# Side-chain choices in a nanobody against an HK97 gp10 family phage protein

Target, an HK97 gp10 family phage protein from Bacillota: MSRLQIVVQSEIDKIKNQLPDRAIRVSNVLRDSVFHVMAGGGVSAPYEPPGVRTGYYRNSFVPSAESSGNNHISRVSSDCFYGDYLEGGTSKMEPRPHCERIAEDALLQAISIYSEPYI

Starting nanobody (numbered sequentially, not by an antibody scheme): QVQLQESGGGLVQAGGSLRLSCTTSGLTYRLRVGSWFRQAPGEEREFVGAISSRRTKTDYADSVKGRFTISRDNAKNTFYLQMNSLKTEDTAVYYCAAYVMEDETDFTLKQYWGQGTQVTVSS

Co-folded model of the target and the binder:
Amino acid sequence: MSRLQIVVQSEIDKIKNQLPDRAIRVSNVLRDSVFHVMAGGGVSAPYEPPGVRTGYYRNSFVPSAESSGNNHISRVSSDCFYGDYLEGGTSKMEPRPHCERIAEDALLQAISIYSEPYI
Amino acid sequence: QVQLQESGGGLVQAGGSLRLSCTTSGLTYRLRVGSWFRQAPGEEREFVGAISSRRTKTDYADSVKGRFTISRDNAKNTFYLQMNSLKTEDTAVYYCAAYVMEDETDFTLKQYWGQGTQVTVSS
């Protein structure tokens, strides 16, 4: 269903009842990182993240999370049909890569969330 | 398949310095975020610091800010923890962890852990 996903998968084997809530928080950090990375107006230069005119693409990213055993997945996904074309470009359009930047923007906060004391 | 290996631990006098290394193996993909944790006897594992691969962003626990520095060598798939002005409170097993993007067409970053290296700071 989703055309484009950004996923952070963490392996943590302690205090499992708090970890699903932390995975949800990390998925929201991923969504916040979408907004941090795609913040410029108008048409962006090639090889820079897409610019924002209406916010439709940027707003299309939906966070989700799941946990199974010691594996904790946080995700942000978009069903926007042109997202893949923006990321990788086409024969007529140079790429606007943004997915790896979004992931990297989020990872330090993800580490911080999983590093909070467990009570 | 991805393996992280810590090295550089040992015994050092308070006020001294050590450099820990964390080397990845088993995959050809670049490490995206490297991090250090530590665990003292009877304590929970605690965050020490992290470094991102592309923007050289770092983050540190308050207890080590100004004394510890994380750096990386992308050509060697290695990142480091330089520990200066060491205190007896820094005595712990130090673990490295990393988020690795295993397939550049799949934006999934998977976390891996090392086995740990002992650092002992004597007075």

Every structure and binding outcome described here came from computation, and none was measured in an experiment.

Round 1. Mutating Phe107 to Ile in the binder's CDR3 was predicted to be strongly deleterious. Phe107 had made a backbone hydrogen bond with Val7, in a target strand, while its ring lay against the target's helical residues Glu87 and Cys99. The variant could not be placed reliably on the target. Isoleucine is hydrophobic too, but it is shorter and branches near the backbone, so it probably could not fill the space the ring had occupied. The starting design remained the current lead.

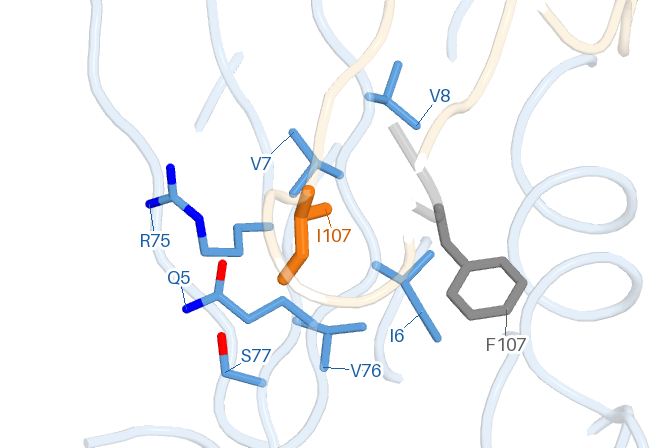
Phe107 to Ile, laid onto the earlier pose near target Gln5 to Val8 and Arg75 to Ser77, with the old side chain gray, the new one orange and target residues blue. Dashes in these pictures mark polar contacts in a single prediction; the discussion ignores those that don't recur across predictions.

Round 2. Gln111 to Pro, also in CDR3, was predicted to be highly deleterious and was dropped. The glutamine had paired its backbone with target Gln9 and also hydrogen-bonded to the backbone of target Glu11. With proline, no dependable binding arrangement emerged. Proline lacks both a backbone NH and a polar side chain, so it likely disrupted the pairing along this target strand.

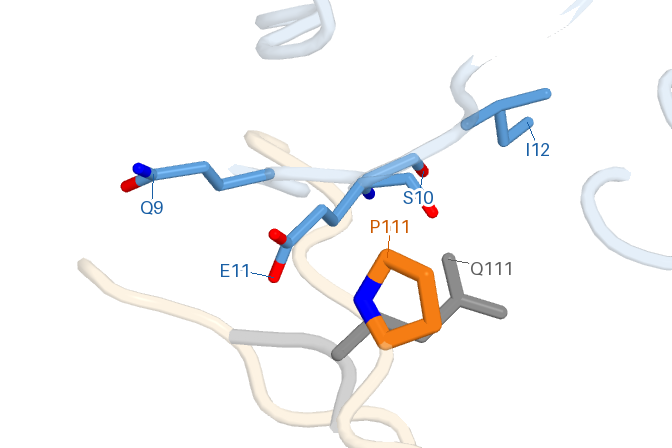
Gln111 to Pro, laid onto the earlier pose beside target Gln9, Ser10, Glu11 and Ile12.

Round 3. A severely deleterious effect was predicted for Tyr99 to Asp in CDR3. The tyrosine had covered the target's Val8, Leu107 and Ile111 and made a hydrogen bond to its Ser10, linking strand and helix. The aspartate variant gave no trustworthy complex and was discarded. Losing a large ring and bringing a charge up to a hydrophobic patch were both plausible costs.

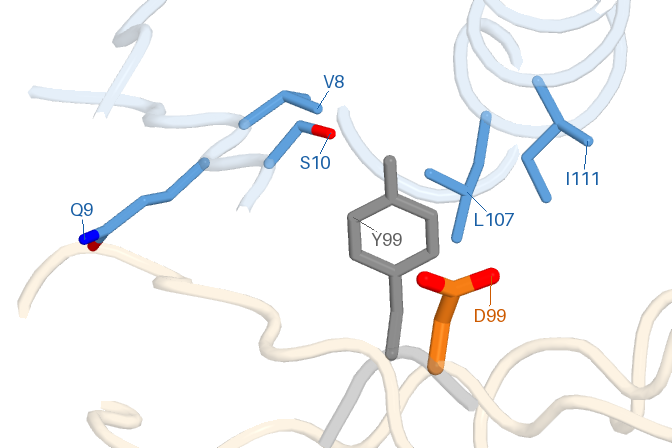
Tyr99 to Asp, with target Val8, Gln9, Ser10, Leu107 and Ile111.

Round 4. Ser52 to Thr, in CDR2, was predicted to be beneficial. The serine had made no persistent contact, whereas the threonine rested against Glu104 and Leu108 on the target helix. Nearby, binder Arg54 exchanged its salt bridge with Glu104 for a backbone hydrogen bond to the same residue. The added methyl group probably filled a small gap while leaving the hydroxyl available. This variant became the current lead.

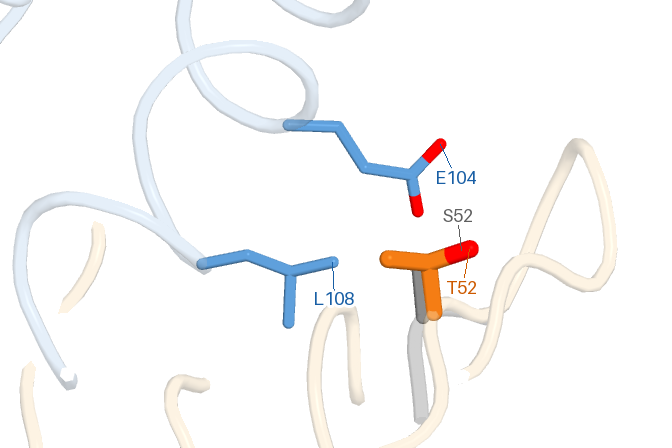
Ser52 to Thr, with target Glu104 and Leu108.

Round 5. Changing binder Gln111 to Val was predicted to be strongly deleterious. The glutamine had bonded to the backbones of target Gln9 and Glu11 and lain against Ser10. In the variant the nanobody docked differently, with Val111 pairing its backbone with target His72 and touching target Tyr114. Valine cannot make side-chain hydrogen bonds, so the loss of the link to Glu11 may have loosened the original arrangement. The current lead kept Gln111.

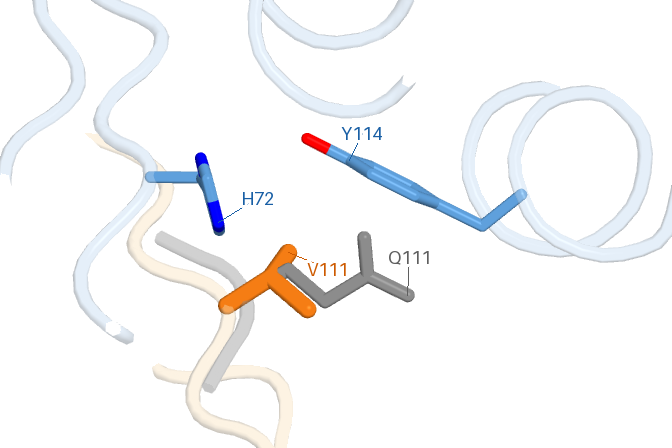
Gln111 to Val, with the old binder laid onto the new pose near target His72 and Tyr114.

Round 6. Arg54 to Met in CDR2 and Tyr99 to Ala in CDR3 were together predicted to be severely deleterious. Arg54 had contacted target Glu100 and Glu104, and Tyr99 had spanned the hydrophobic patch beside target Ser10. The double mutant found no convincing position on the target, and neither mutation was kept. Removal of the tyrosine ring was a reasonable suspect, given round 3, but the two effects could not be separated.

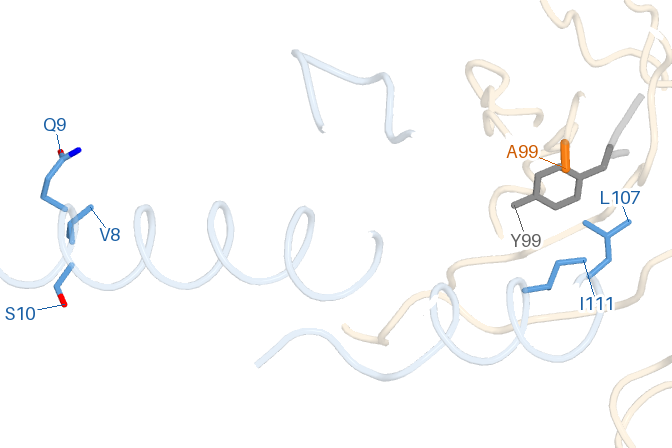
Tyr99 to Ala, with target Val8, Gln9, Ser10, Leu107 and Ile111.

Round 7. Arg54 to Pro in CDR2 and Met101 to Arg in CDR3 were together predicted to be beneficial. Pro54 only grazed target Glu104, giving up the arginine's hydrogen bond there and its contact with target Glu100. Binder Arg101 formed a salt bridge with Glu100, against which the methionine had merely rested. A positive charge suits this acidic stretch of helix, and proline may have stiffened CDR2, but neither mutation was tested alone. Both joined Thr52 in the current lead.

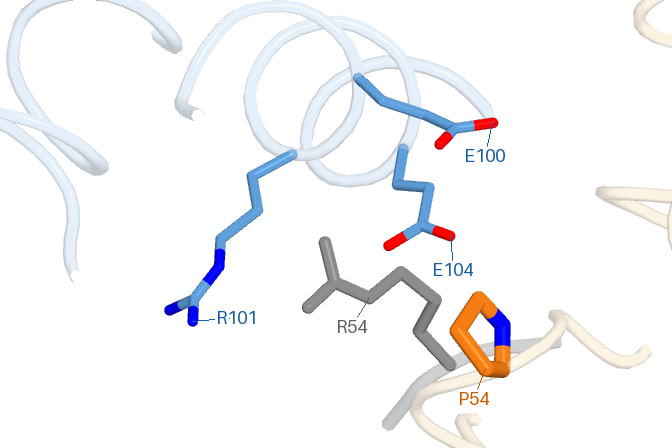
Arg54 to Pro, with target Glu100, Arg101 and Glu104.

Round 8. For binder Phe107 to Asp, the prediction was strongly deleterious. In the current lead the ring lay against target Glu87, Cys99 and Glu100, and with aspartate no credible complex was obtained. A short, negative side chain would be expected to leave this site underfilled and to repel the two glutamates. Since uncharged isoleucine had also fared badly, charge was unlikely to be the whole explanation. Phe107 stayed.

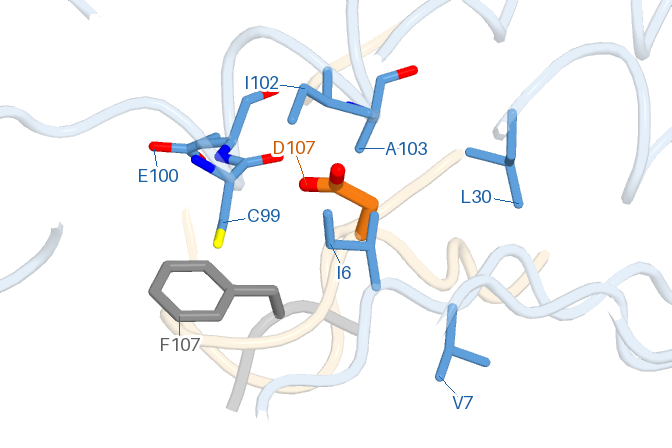
Phe107 to Asp, laid onto the earlier pose among target residues including Ile6, Val7, Cys99 and Glu100.

Round 9. Leu109 to Phe, in CDR3, was predicted to be beneficial. Like leucine, phenylalanine made backbone hydrogen bonds with target Val7 and Gln9 and contacted target Ala103 and Leu107, but it also reached target Glu100. Binder Phe107 additionally gained contact with target Ile6. The larger ring apparently filled the space between strand and helix more completely without disturbing the backbone pairing. Phe109 was carried into the current lead.

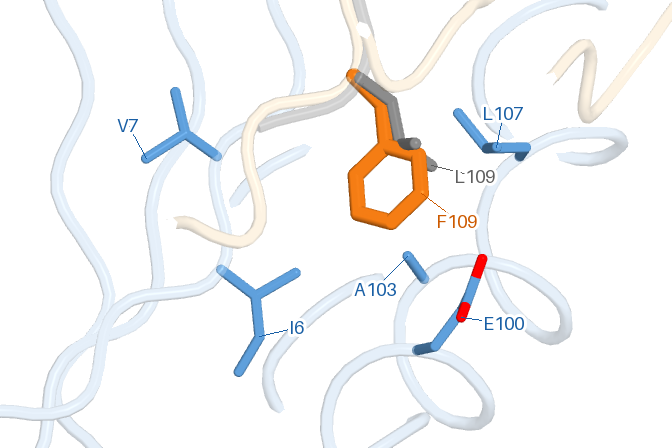
Leu109 to Phe, with target Ile6, Val7, Glu100, Ala103 and Leu107.

Round 10. Phe107 to Met and Lys110 to Tyr, both in CDR3, were together predicted to be highly deleterious. Met107 kept most of the ring's contacts but lost target Glu87, and Tyr110 lay against target Gln9 as the lysine had. Binder Gln111 lost its hydrogen bond to target Glu11, while binder Phe47 and Phe109 lost contact with target Ile111 and Glu100, respectively. New contacts from binder Ser35, Phe37 and Glu44 evidently did not compensate. The result fitted a preference for a ring at position 107, although Tyr110 could also have been responsible. Both mutations were discarded.

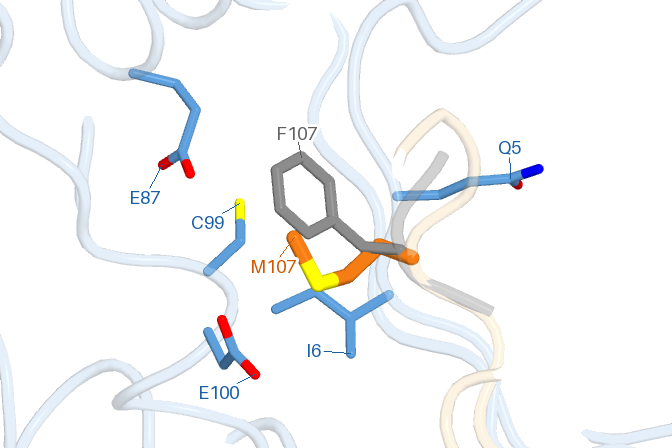
Phe107 to Met, with target Gln5, Ile6, Glu87, Cys99 and Glu100.

Round 11. Ser53 to Gln, in CDR2, was predicted to be neutral. Each side chain only brushed target Glu104, and a new contact between binder Phe37 and target Ile111 brought no clear gain. The longer side chain probably found little to engage at the rim of the interface. The current lead was unchanged.

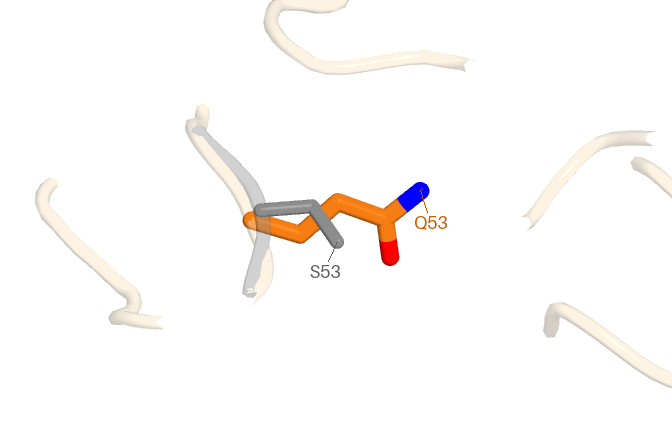
Ser53 to Gln, with no target residue close enough to be drawn.

Round 12. A neutral effect was predicted for Ser35 to Thr in CDR1. Serine and threonine alike made only glancing contact with target Ile111. The same substitution had helped at position 52, but there the larger side chain had made new contacts, and here it made none. Ser35 was retained.

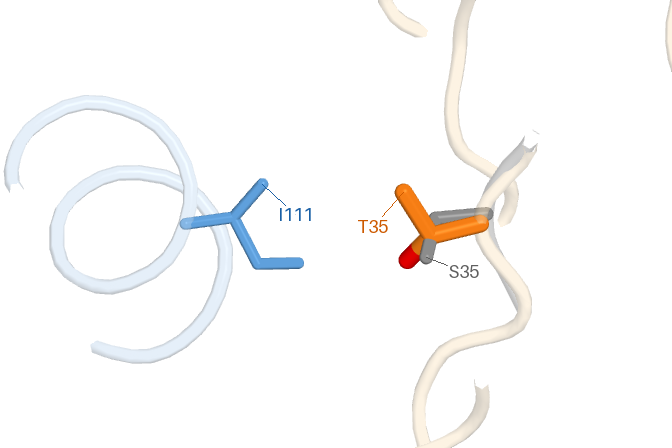
Ser35 to Thr, with target Ile111.

Round 13. Replacing binder Phe109 with Val was predicted to be deleterious. Valine preserved the backbone bonds to target Val7 and Gln9 and the contact with target Leu107, but no longer reached target Glu100 or Ala103. It touched target Val8 instead, and binder Lys57 picked up target Leu108. Although valine is well suited to strands, it seemed too small to fill the space toward the helix, and the current lead kept Phe109.

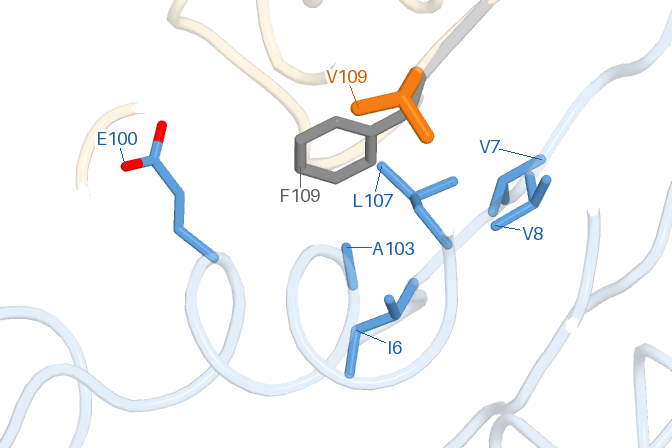
Phe109 to Val, with target Ile6, Val7, Val8, Glu100, Ala103 and Leu107.

Round 14. Binder Phe109 to Tyr was predicted to be neutral. Tyrosine maintained the backbone pairing and the contacts with target Ala103 and Leu107, while a hydrogen bond to target Glu100 replaced the ring's packing there. That bond may only have repaid the cost of taking the hydroxyl out of water. The ring appeared to be what mattered, and Phe109 stayed in the current lead.

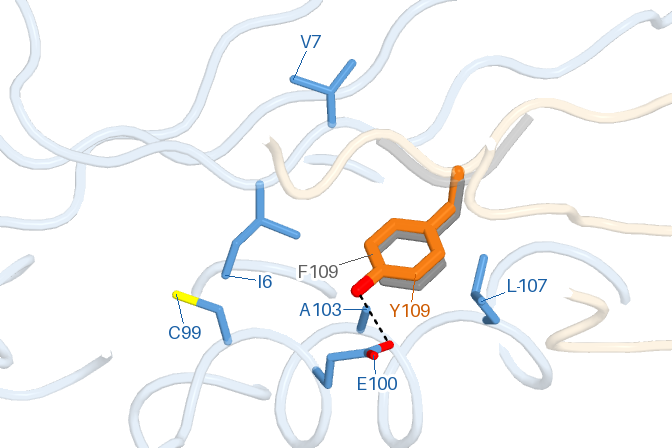
Phe109 to Tyr, with target Ile6, Val7, Cys99, Glu100, Ala103 and Leu107.

Round 15. Combining Phe109 to Tyr with Gln111 to Val in the binder was predicted to be strongly deleterious. Tyr109 behaved much as before, also touching target Ile6, and Val111 kept the backbone bond to target Gln9 and the contact with Ser10. However, both position 111 and framework Trp113 of the binder lost their hydrogen bonds to the backbone of target Glu11. Binder Phe47 also left target Ile111, which binder Ser35 and Phe37 now touched. Because Tyr109 alone had been neutral, the valine was the likely cause, in agreement with round 5. Neither mutation was kept.

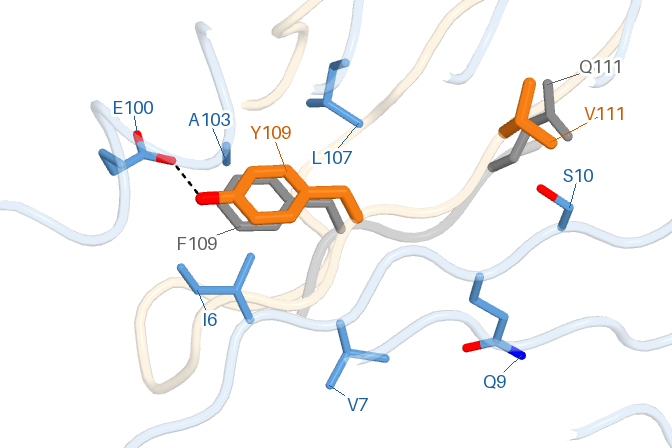
Phe109 to Tyr and Gln111 to Val, with target Ile6, Val7, Gln9, Ser10, Glu100, Ala103 and Leu107.

The best design overall was the lead from round 9, carrying Ser52 to Thr, Arg54 to Pro, Met101 to Arg and Leu109 to Phe. It was predicted to bind far better than the starting nanobody, with a confidently modelled interface.

Its sequence: QVQLQESGGGLVQAGGSLRLSCTTSGLTYRLRVGSWFRQAPGEEREFVGAITSPRTKTDYADSVKGRFTISRDNAKNTFYLQMNSLKTEDTAVYYCAAYVREDETDFTFKQYWGQGTQVTVSS

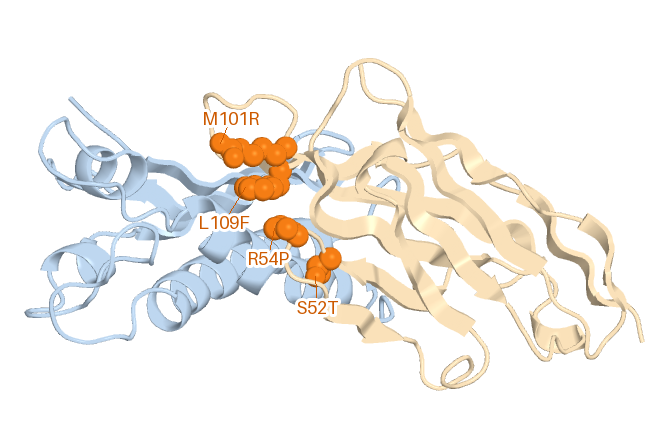
The whole final complex, with the target pale blue, the binder pale orange and side chains that differ from the start as orange spheres.

Overall, the predictions favored a binder whose CDR3 paired with the target strand at Val7 and Gln9 and set aromatic rings against the neighboring helical surface. They favored Tyr99 over the target's Val8, Leu107 and Ile111, Phe107 against its Ile6, Glu87, Cys99 and Glu100, and Phe or Tyr at binder position 109 against its Ala103 and Leu107. At binder position 111 they favored glutamine, which joined Trp113 in bonding to the backbone of target Glu11.

Along the helix, the predictions favored binder Thr52 beside target Leu108, and binder Pro54 and Arg101 as a pair. Binder Arg32 and Arg101 formed salt bridges with target Glu100, and Arg55 with target Glu104, although Arg32 and Arg55 were never varied. The mutations at binder positions 35 and 53 made little difference. What the predictions disfavored was a smaller or acidic side chain in place of the rings at 99 and 107, valine at 109, and proline or valine at 111.